# Mutations in a minibinder against Blastochloris tepida ferredoxin

An exposed leucine, on a loop just past the end of a strand, marked the site addressed on the target, ferredoxin from Blastochloris tepida. Together with a valine and a second leucine, it formed a small hydrophobic patch bordered by polar and charged side chains. All structures described here, and all gains, losses and ties in binding, were computed rather than measured.

Target sequence: MPNVTFSSPRLHKDVTVYAVAGDRGTVLALAQKNSIPIPFDCQNGECASCLIEVVPLSDKTMGMDLTEKEKTVLKSLGKITPEEIARAENDDIPPRFRLACQMIVRDQDILVRFSGEPGGA

Starting binder sequence: DDNIVYESGTVYVLPEDGSPQRRLSMSTRKAAEGELTAEPGALLIAQARDKNGQVETIVGRVKEPITIRKTHRLEEDPSLARAVMAAAERLRNQ

Predicted starting complex, target first:
Amino acid sequence: MPNVTFSSPRLHKDVTVYAVAGDRGTVLALAQKNSIPIPFDCQNGECASCLIEVVPLSDKTMGMDLTEKEKTVLKSLGKITPEEIARAENDDIPPRFRLACQMIVRDQDILVRFSGEPGGA
Amino acid sequence: DDNIVYESGTVYVLPEDGSPQRRLSMSTRKAAEGELTAEPGALLIAQARDKNGQVETIVGRVKEPITIRKTHRLEEDPSLARAVMAAAERLRNQ
Repeated sequence: MPNVTFSSPRLHKDVTVYAVAGDRGTVLALAQKNSIPIPFDCQNGECASCLIEVVPLSDKTMGMDLTEKEKTVLKSLGKITPEEIARAENDDIPPRFRLACQMIVRDQDILVRFSGEPGGA
Repeated sequence: DDNIVYESGTVYVLPEDGSPQRRLSMSTRKAAEGELTAEPGALLIAQARDKNGQVETIVGRVKEPITIRKTHRLEEDPSLARAVMAAAERLRNQ
């Protein structure tokens, strides 16, 4: 099972949860299930409220689930570069910032950081 | 906790300037010598795993330089993974 660690000024301490990897489990859903207060609004990838910073913590590469919708939002915020997109699509290297409502939990340990303000990672 | 027997541990350093992350890993199955330094401003991530698969992860911003060395096998000194967690405790005391 992948270990997902949440870190934020909104948390008294870092929280590590064990997740089931799969095509239906988003980072936001996991956070909600575990009472982790990632901000959100739309939950469908059209806004930036659930912006997170992601740090991979294992040697595994993971399948990339970055859609054109999510890329459009991240570009509009200046949070993703063409180089990051190329690495994600060609090498399965996740970009630094993702939308928690769109990012699927995979079989890879990650650190998720968020500020607690909508759109602030 | 004093009774936890760690099987493996990893420390990651993410430099503030965007330089590539660095890591030092240790486990009961592989002896290695290594050193990892964390400069002020970097993000330090310390993770230790016990034999039951339970993970403890501690994250912090480095204020004073931290050096972690590994010179022993974990199987011969199961407390060696505590060095991983000791780095995280130094972060909490900064």

In the starting model, the 94-residue binder met the patch with its strands. Binder Tyr12 lay against target Leu57, binder Leu14 against target Val55, and binder Ile45 against target Leu57 and Leu111. Binder Arg23 and Arg49 formed salt bridges with target Asp59 and Asp109, respectively, while the binder's fifth strand ran past target Asn3, Thr5, Asp14 and Tyr18. Each variant was made from the best design up to that point, called the baseline, and compared with it.

## L14Q

Once L14Q was made, the predicted interaction with the target was strengthened. Leu14, on the binder's first strand, had rested against target Val55, and glutamine kept that contact. Along the fifth strand, binder Gln54 lost its packing against target Tyr18, binder Val55 its backbone hydrogen bond to the same tyrosine, and binder Val59 its packing against target Asp14. Glutamine can lay its methylene groups on a valine while leaving its amide in water, but the contacts did not explain the gain. L14Q was carried forward.

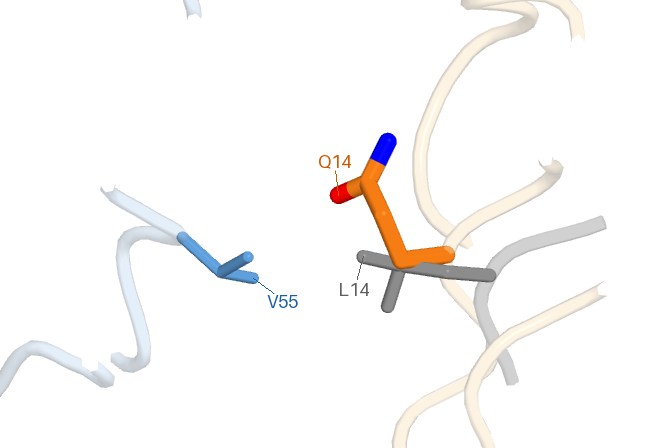
L14Q beside target Val55, with the old side chain in gray, the new one in orange and the target in blue. Each close-up shows one of several predicted models, with close polar atoms joined by dashes; the discussion ignores those that don't recur across predictions.

## R49E

With R49E, the binder was predicted to bind the target less well. Arg49, on the fourth strand, had paired with target Asp109 at the start, but in the baseline it only grazed target Asn3. Glutamate found no steady partner. Elsewhere, binder Gly53 gained a backbone hydrogen bond to target Tyr18, binder Val55 left target Asn3, and binder Arg61 approached the like charge of target Arg96. An acid in the vicinity of target Asp109 may have been unfavorable, and the mutation was dropped.

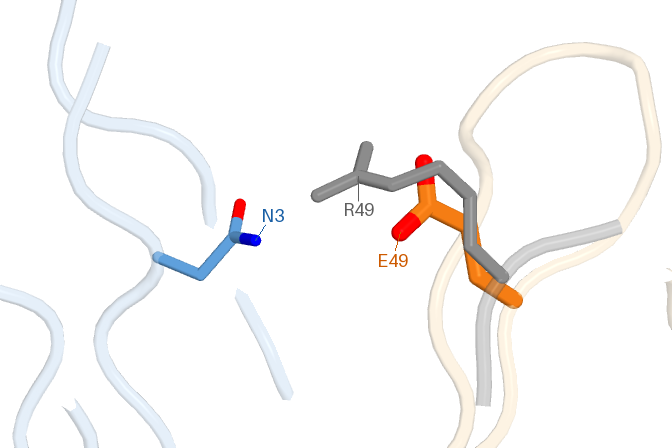
R49E shown with target Asn3.

## L43V

The computed effect of L43V on binding was detrimental. Both leucine and valine at this fourth-strand position lay against target Arg113, but the surrounding contacts changed. Binder Tyr12 lost its hydrogen bond to the backbone of target Leu57, and binder Val55 left target Asn3. Binder Val59 reached target Ser7, while binder Arg61 paired with target Glu53 and neared target Arg96. The shorter side chain may have let the binder settle in a less suitable position. Leu43 was retained.

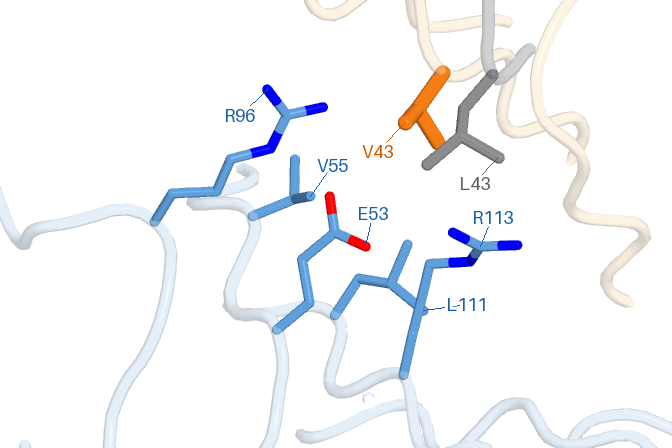
L43V among target Glu53, Val55, Arg96, Leu111 and Arg113.

## I58P

The binder with I58P was a weaker predicted hit than the baseline. Ile58, on the fifth strand, made only glancing contact with target Asp14, as did proline, so the contacts offered no explanation. Proline lacks a backbone amide hydrogen and fits poorly within strands, which may have disturbed this one. The baseline was unchanged.

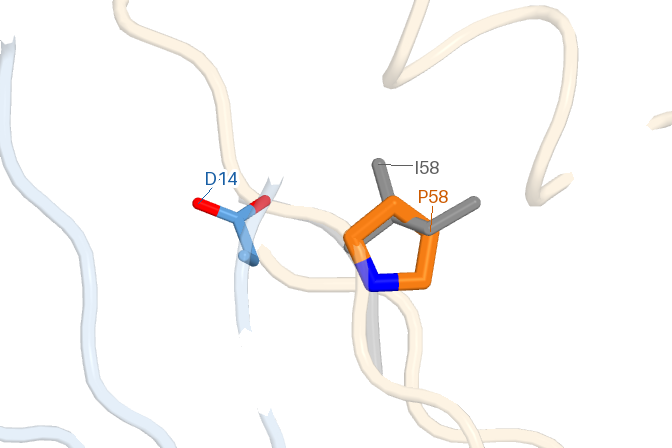
I58P shown with target Asp14.

## I45M

Adding I45M was expected to make binding much weaker. Ile45, on the fourth strand, had bridged target Leu57 and Leu111 in the hydrophobic patch. The methionine variant could not be placed reliably on the target, leaving its contacts unknown. Methionine is also hydrophobic but is longer and more flexible, which suggested that shape mattered here. Ile45 was kept.

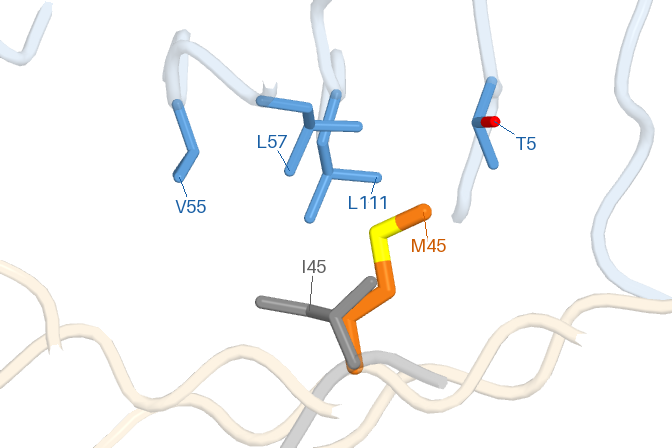
I45M with target Thr5, Val55, Leu57 and Leu111.

## V59I

Once V59I was made, the modelled interaction was undermined. Val59, on the fifth strand, had touched target Leu111 and formed a backbone hydrogen bond to target Asp14. Isoleucine pressed against both residues but lost the bond, perhaps because its extra carbon displaced the strand. Binder Gln47 gained a hydrogen bond to target Thr5, binder Val55 moved from target Asn3 to Thr16, and binder Arg61 drew near target Arg96. The mutation was not retained.

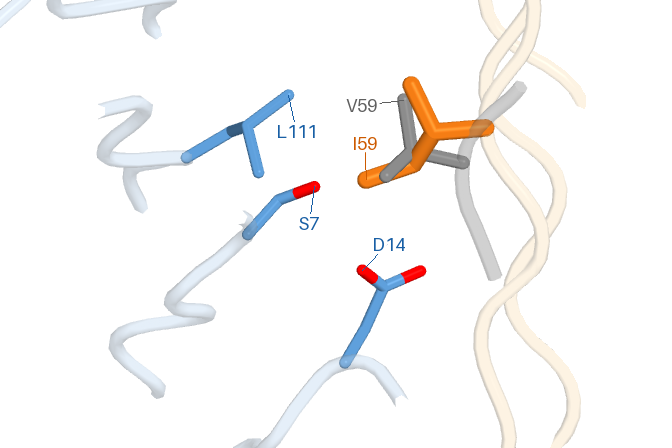
V59I with target Ser7, Asp14 and Leu111.

## R23P

With R23P, the binder was predicted to bind far worse. Arg23, on the second strand, had formed a salt bridge with target Asp59, and the variant had no dependable binding arrangement. Proline removed the positive charge and also constrained the strand backbone, so the two possible causes could not be separated. Arg23 stayed.

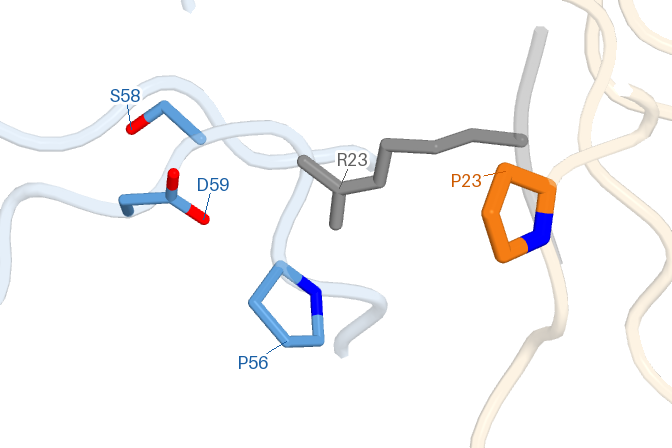
R23P beside target Pro56, Ser58 and Asp59.

## L43K

The effect of L43K on predicted binding was strongly detrimental. Binder Leu43 had lain against target Arg113, whose long side chain offers some nonpolar surface. Lysine would bring a positive charge next to that arginine. Repulsion was therefore a plausible cause, although the modelled complex was too uncertain to show it. The variant was discarded.

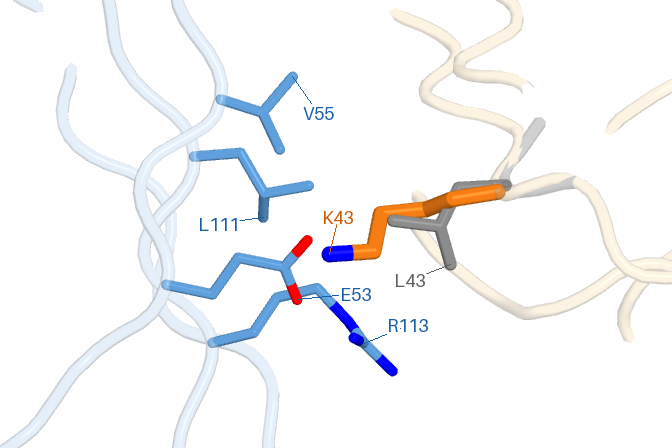
The L43K variant laid onto the baseline pose, with target Glu53, Val55, Leu111 and Arg113.

## Q21E

The binder with Q21E was a much weaker computed hit than the baseline. Gln21, in a binder loop, had formed a hydrogen bond with the backbone of target Pro56, and no trustworthy placement emerged for the variant. A proline backbone can only accept a hydrogen bond. Glutamine can donate one, whereas charged glutamate cannot, which may explain why so similar a shape fared so poorly. Gln21 was kept.

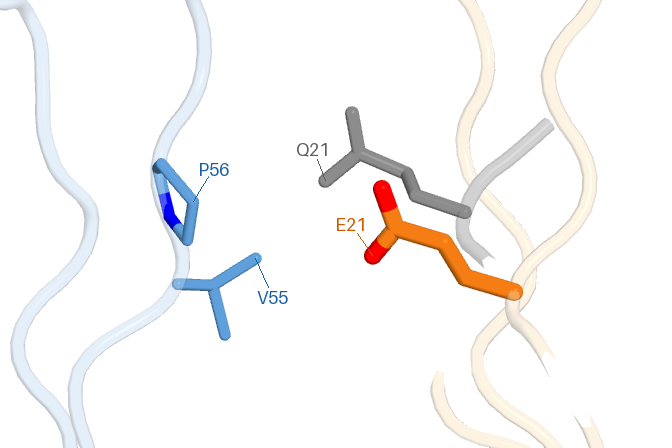
Q21E beside target Val55 and Pro56.

## Y12G

Adding Y12G was expected to weaken binding greatly. Tyr12, on the first strand, had both covered target Leu57 and hydrogen-bonded to its backbone. Glycine has no side chain for either role and tends to destabilize strands. Either loss could have contributed, and the variant's position on the target was left unresolved. Tyr12 remained in the baseline.

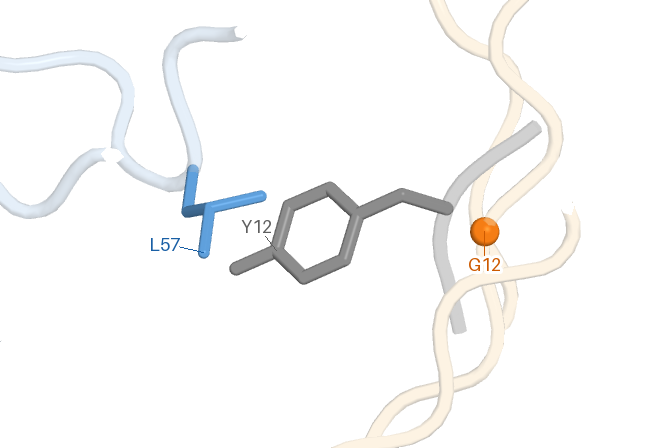
Y12G shown with target Leu57.

## I45V

Once I45V was made, the predicted interaction was weakened. Valine still reached target Leu57 and Leu111, as binder Ile45 had, but with one carbon fewer it probably filled the space less completely. Taken with I45M, this suggested a close fit for isoleucine, with a smaller branched residue tolerated better than a longer unbranched one. The mutation was dropped.

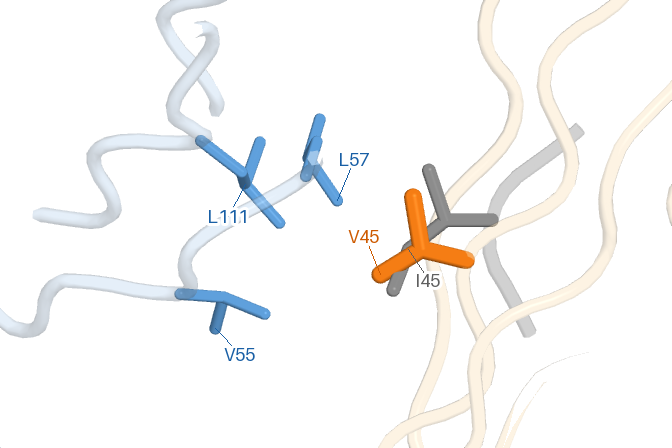
I45V with target Val55, Leu57 and Leu111.

## G9V

With G9V, the binder was predicted to bind the target far better. Neither glycine nor valine at this first-strand position made steady contact with the target. The only new contact lay elsewhere, a hydrogen bond from binder Thr57 to target Thr16. Valine favors strand conformations much more than glycine does, so it may have steadied the sheet that carried the interface, although the contacts alone did not account for so large a gain. The baseline became G9V+L14Q.

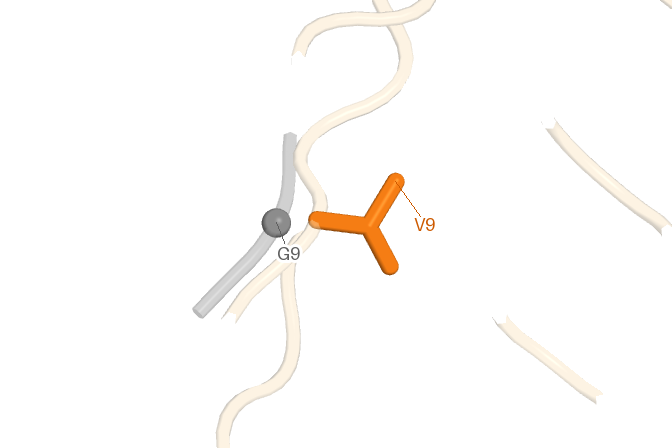
G9V on the binder, with no target residue close enough to be drawn.

## V59A

The modelled effect of V59A on binding was unfavorable. Alanine preserved both interactions of binder Val59, the backbone hydrogen bond to target Asp14 and the contact with target Leu111. Binder Ile45 additionally reached target Val55, while binder Thr57 lost its bond to target Thr16. A lone methyl group presumably covered the leucine less well. Since the larger isoleucine had also fared worse, valine appeared to be the best-fitting size tried, and it was kept.

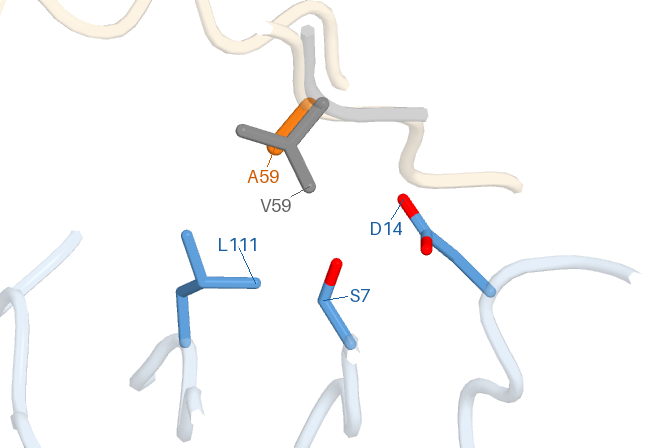
V59A with target Ser7, Asp14 and Leu111.

## T57N

The binder with T57N was a far weaker predicted hit than the baseline. Thr57, on the fifth strand, had rested on target Thr5 and formed hydrogen bonds with target Thr5 and Thr16. Asparagine kept the Thr5 contacts but bonded to target Asn3 in place of Thr16. Binder Val59 gained contact with target Asp14, and binder Val55 left target Asn3. These exchanges hardly explained the size of the loss, to which asparagine's low preference for strands may have contributed. The variant was set aside.

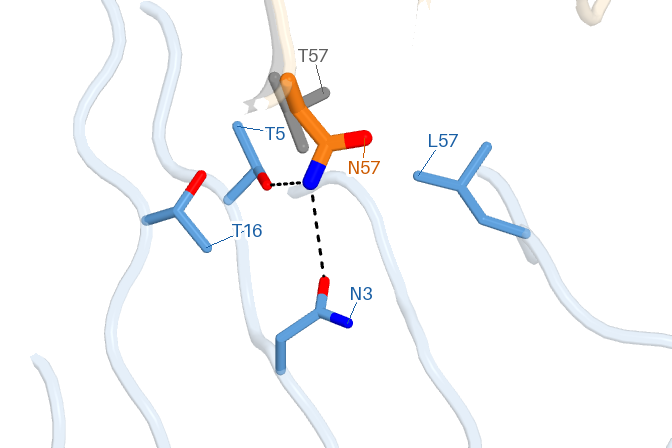
T57N among target Asn3, Thr5, Thr16 and Leu57.

## R49T

Adding R49T was expected to leave binding about the same. Binder Arg49 only brushed target Asn3, and threonine made no lasting contact. The arginine thus seemed dispensable, which suggested that the loss with R49E, on an earlier baseline, came more from introducing glutamate than from removing the positive charge. The baseline kept Arg49.

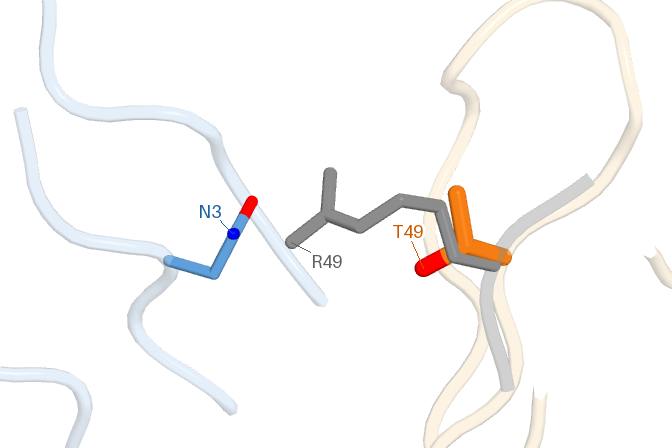
R49T shown with target Asn3.

## L43D

Once L43D was made, the computed interaction was severely undermined. Aspartate replaced the packing of binder Leu43 against target Arg113 with a salt bridge to it, and binder Thr57 lost its bond to target Thr16. The ion pair apparently did not repay the loss of nonpolar contact and the cost of drawing a carboxylate out of water. With valine and lysine also unfavorable, the position seemed to need both the reach and the hydrophobicity of leucine, which was retained.

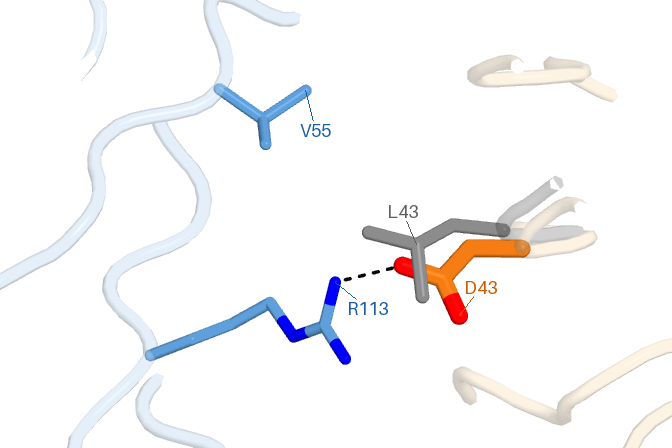
L43D with target Val55 and Arg113.

## I58F

With I58F, the binder was predicted to bind much worse. Phenylalanine, like binder Ile58, scarcely met target Asp14, but the adjacent binder Thr57 lost its hydrogen bond to target Thr16. As with proline, direct contacts gave little explanation. Both results were consistent with a structural role for isoleucine in holding the fifth strand in shape, and Ile58 stayed.

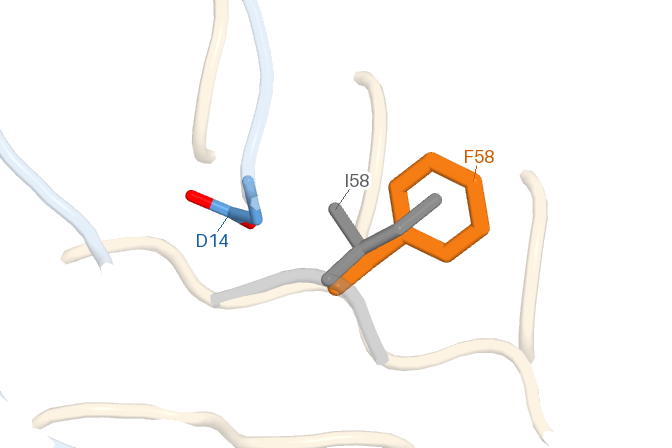
I58F shown with target Asp14.

## T57R

The effect of T57R on predicted binding was favorable. Arginine kept the hydrogen bond and packing that binder Thr57 had made with target Thr5, and gave up the bond to target Thr16. It added a hydrogen bond to the backbone of target Asn3, lay against target Leu57 and Asp109, and formed a salt bridge with that aspartate. Binder Val59 also gained contact with target Ser7 and Asp14. Arginine probably suited this spot because its long stem could touch the hydrophobic patch while its charged tip reached the polar border. The mutation was carried forward.

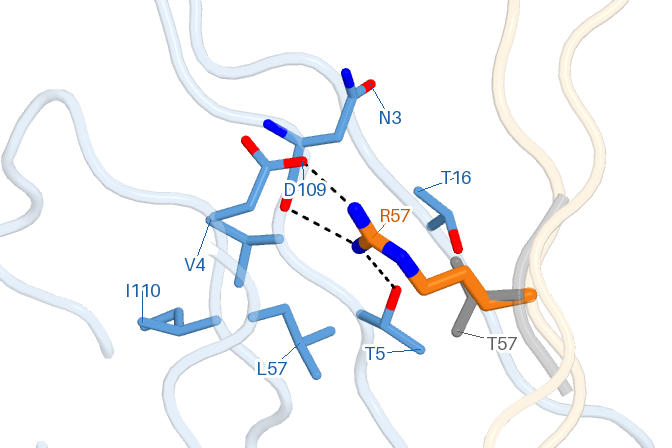
T57R among target Asn3, Thr5, Thr16, Leu57 and Asp109.

## G9V+L14Q+T57R

The best design overall carried G9V+L14Q+T57R. It was predicted to bind far better than the starting binder, and its interface was modelled with confidence.

Final binder sequence: DDNIVYESVTVYVQPEDGSPQRRLSMSTRKAAEGELTAEPGALLIAQARDKNGQVERIVGRVKEPITIRKTHRLEEDPSLARAVMAAAERLRNQ

In this complex, binder Val55 lay against target Asn3 and Thr16. Arg92, on the binder's helix, hydrogen-bonded to the backbone of target Leu11 and His12, rested against target Lys13 and Asp14, and formed a salt bridge with the latter. Binder Arg61 remained near the like charge of target Arg113. None of these binder positions was mutated, so their contributions were untested.

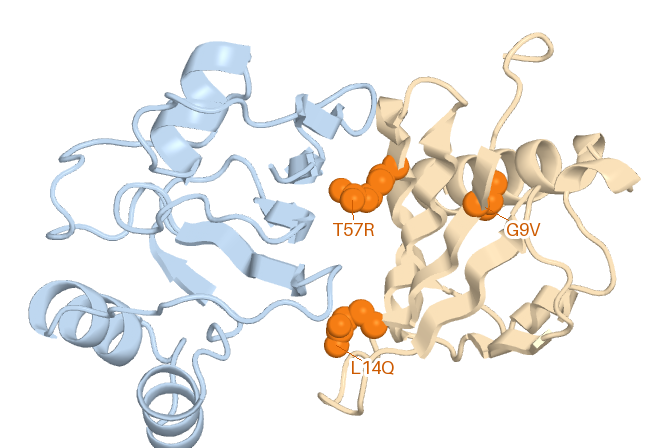
The final complex, with the target in pale blue, the binder in pale orange and the side chains of G9V+L14Q+T57R as orange spheres.

## What the predictions favored

The predictions favored closely fitted nonpolar side chains on and beside the target's hydrophobic patch: binder Tyr12 on target Leu57, Ile45 across target Leu57 and Leu111, Val59 on target Leu111, and Leu43 against target Arg113. Around these they favored matched polar partners, namely a hydrogen-bond donor at binder position 21 for the backbone of target Pro56, and arginines at positions 23 and 57 for target Asp59 and Asp109. Glutamine was preferred to leucine at binder position 14. The β-branched Val9 and Ile58 were favored despite little or no target contact, probably because they supported the binder's strands.

The changes to avoid in the binder, by the same predictions, were proline or glycine at the strand positions tested, resized side chains at 45 and 59, a shorter or charged residue at 43, glutamate at 21 or 49, asparagine at 57 and phenylalanine at 58. A new salt bridge accompanied better predicted binding where packing was kept and extended, at position 57, but not where it replaced packing, at position 43.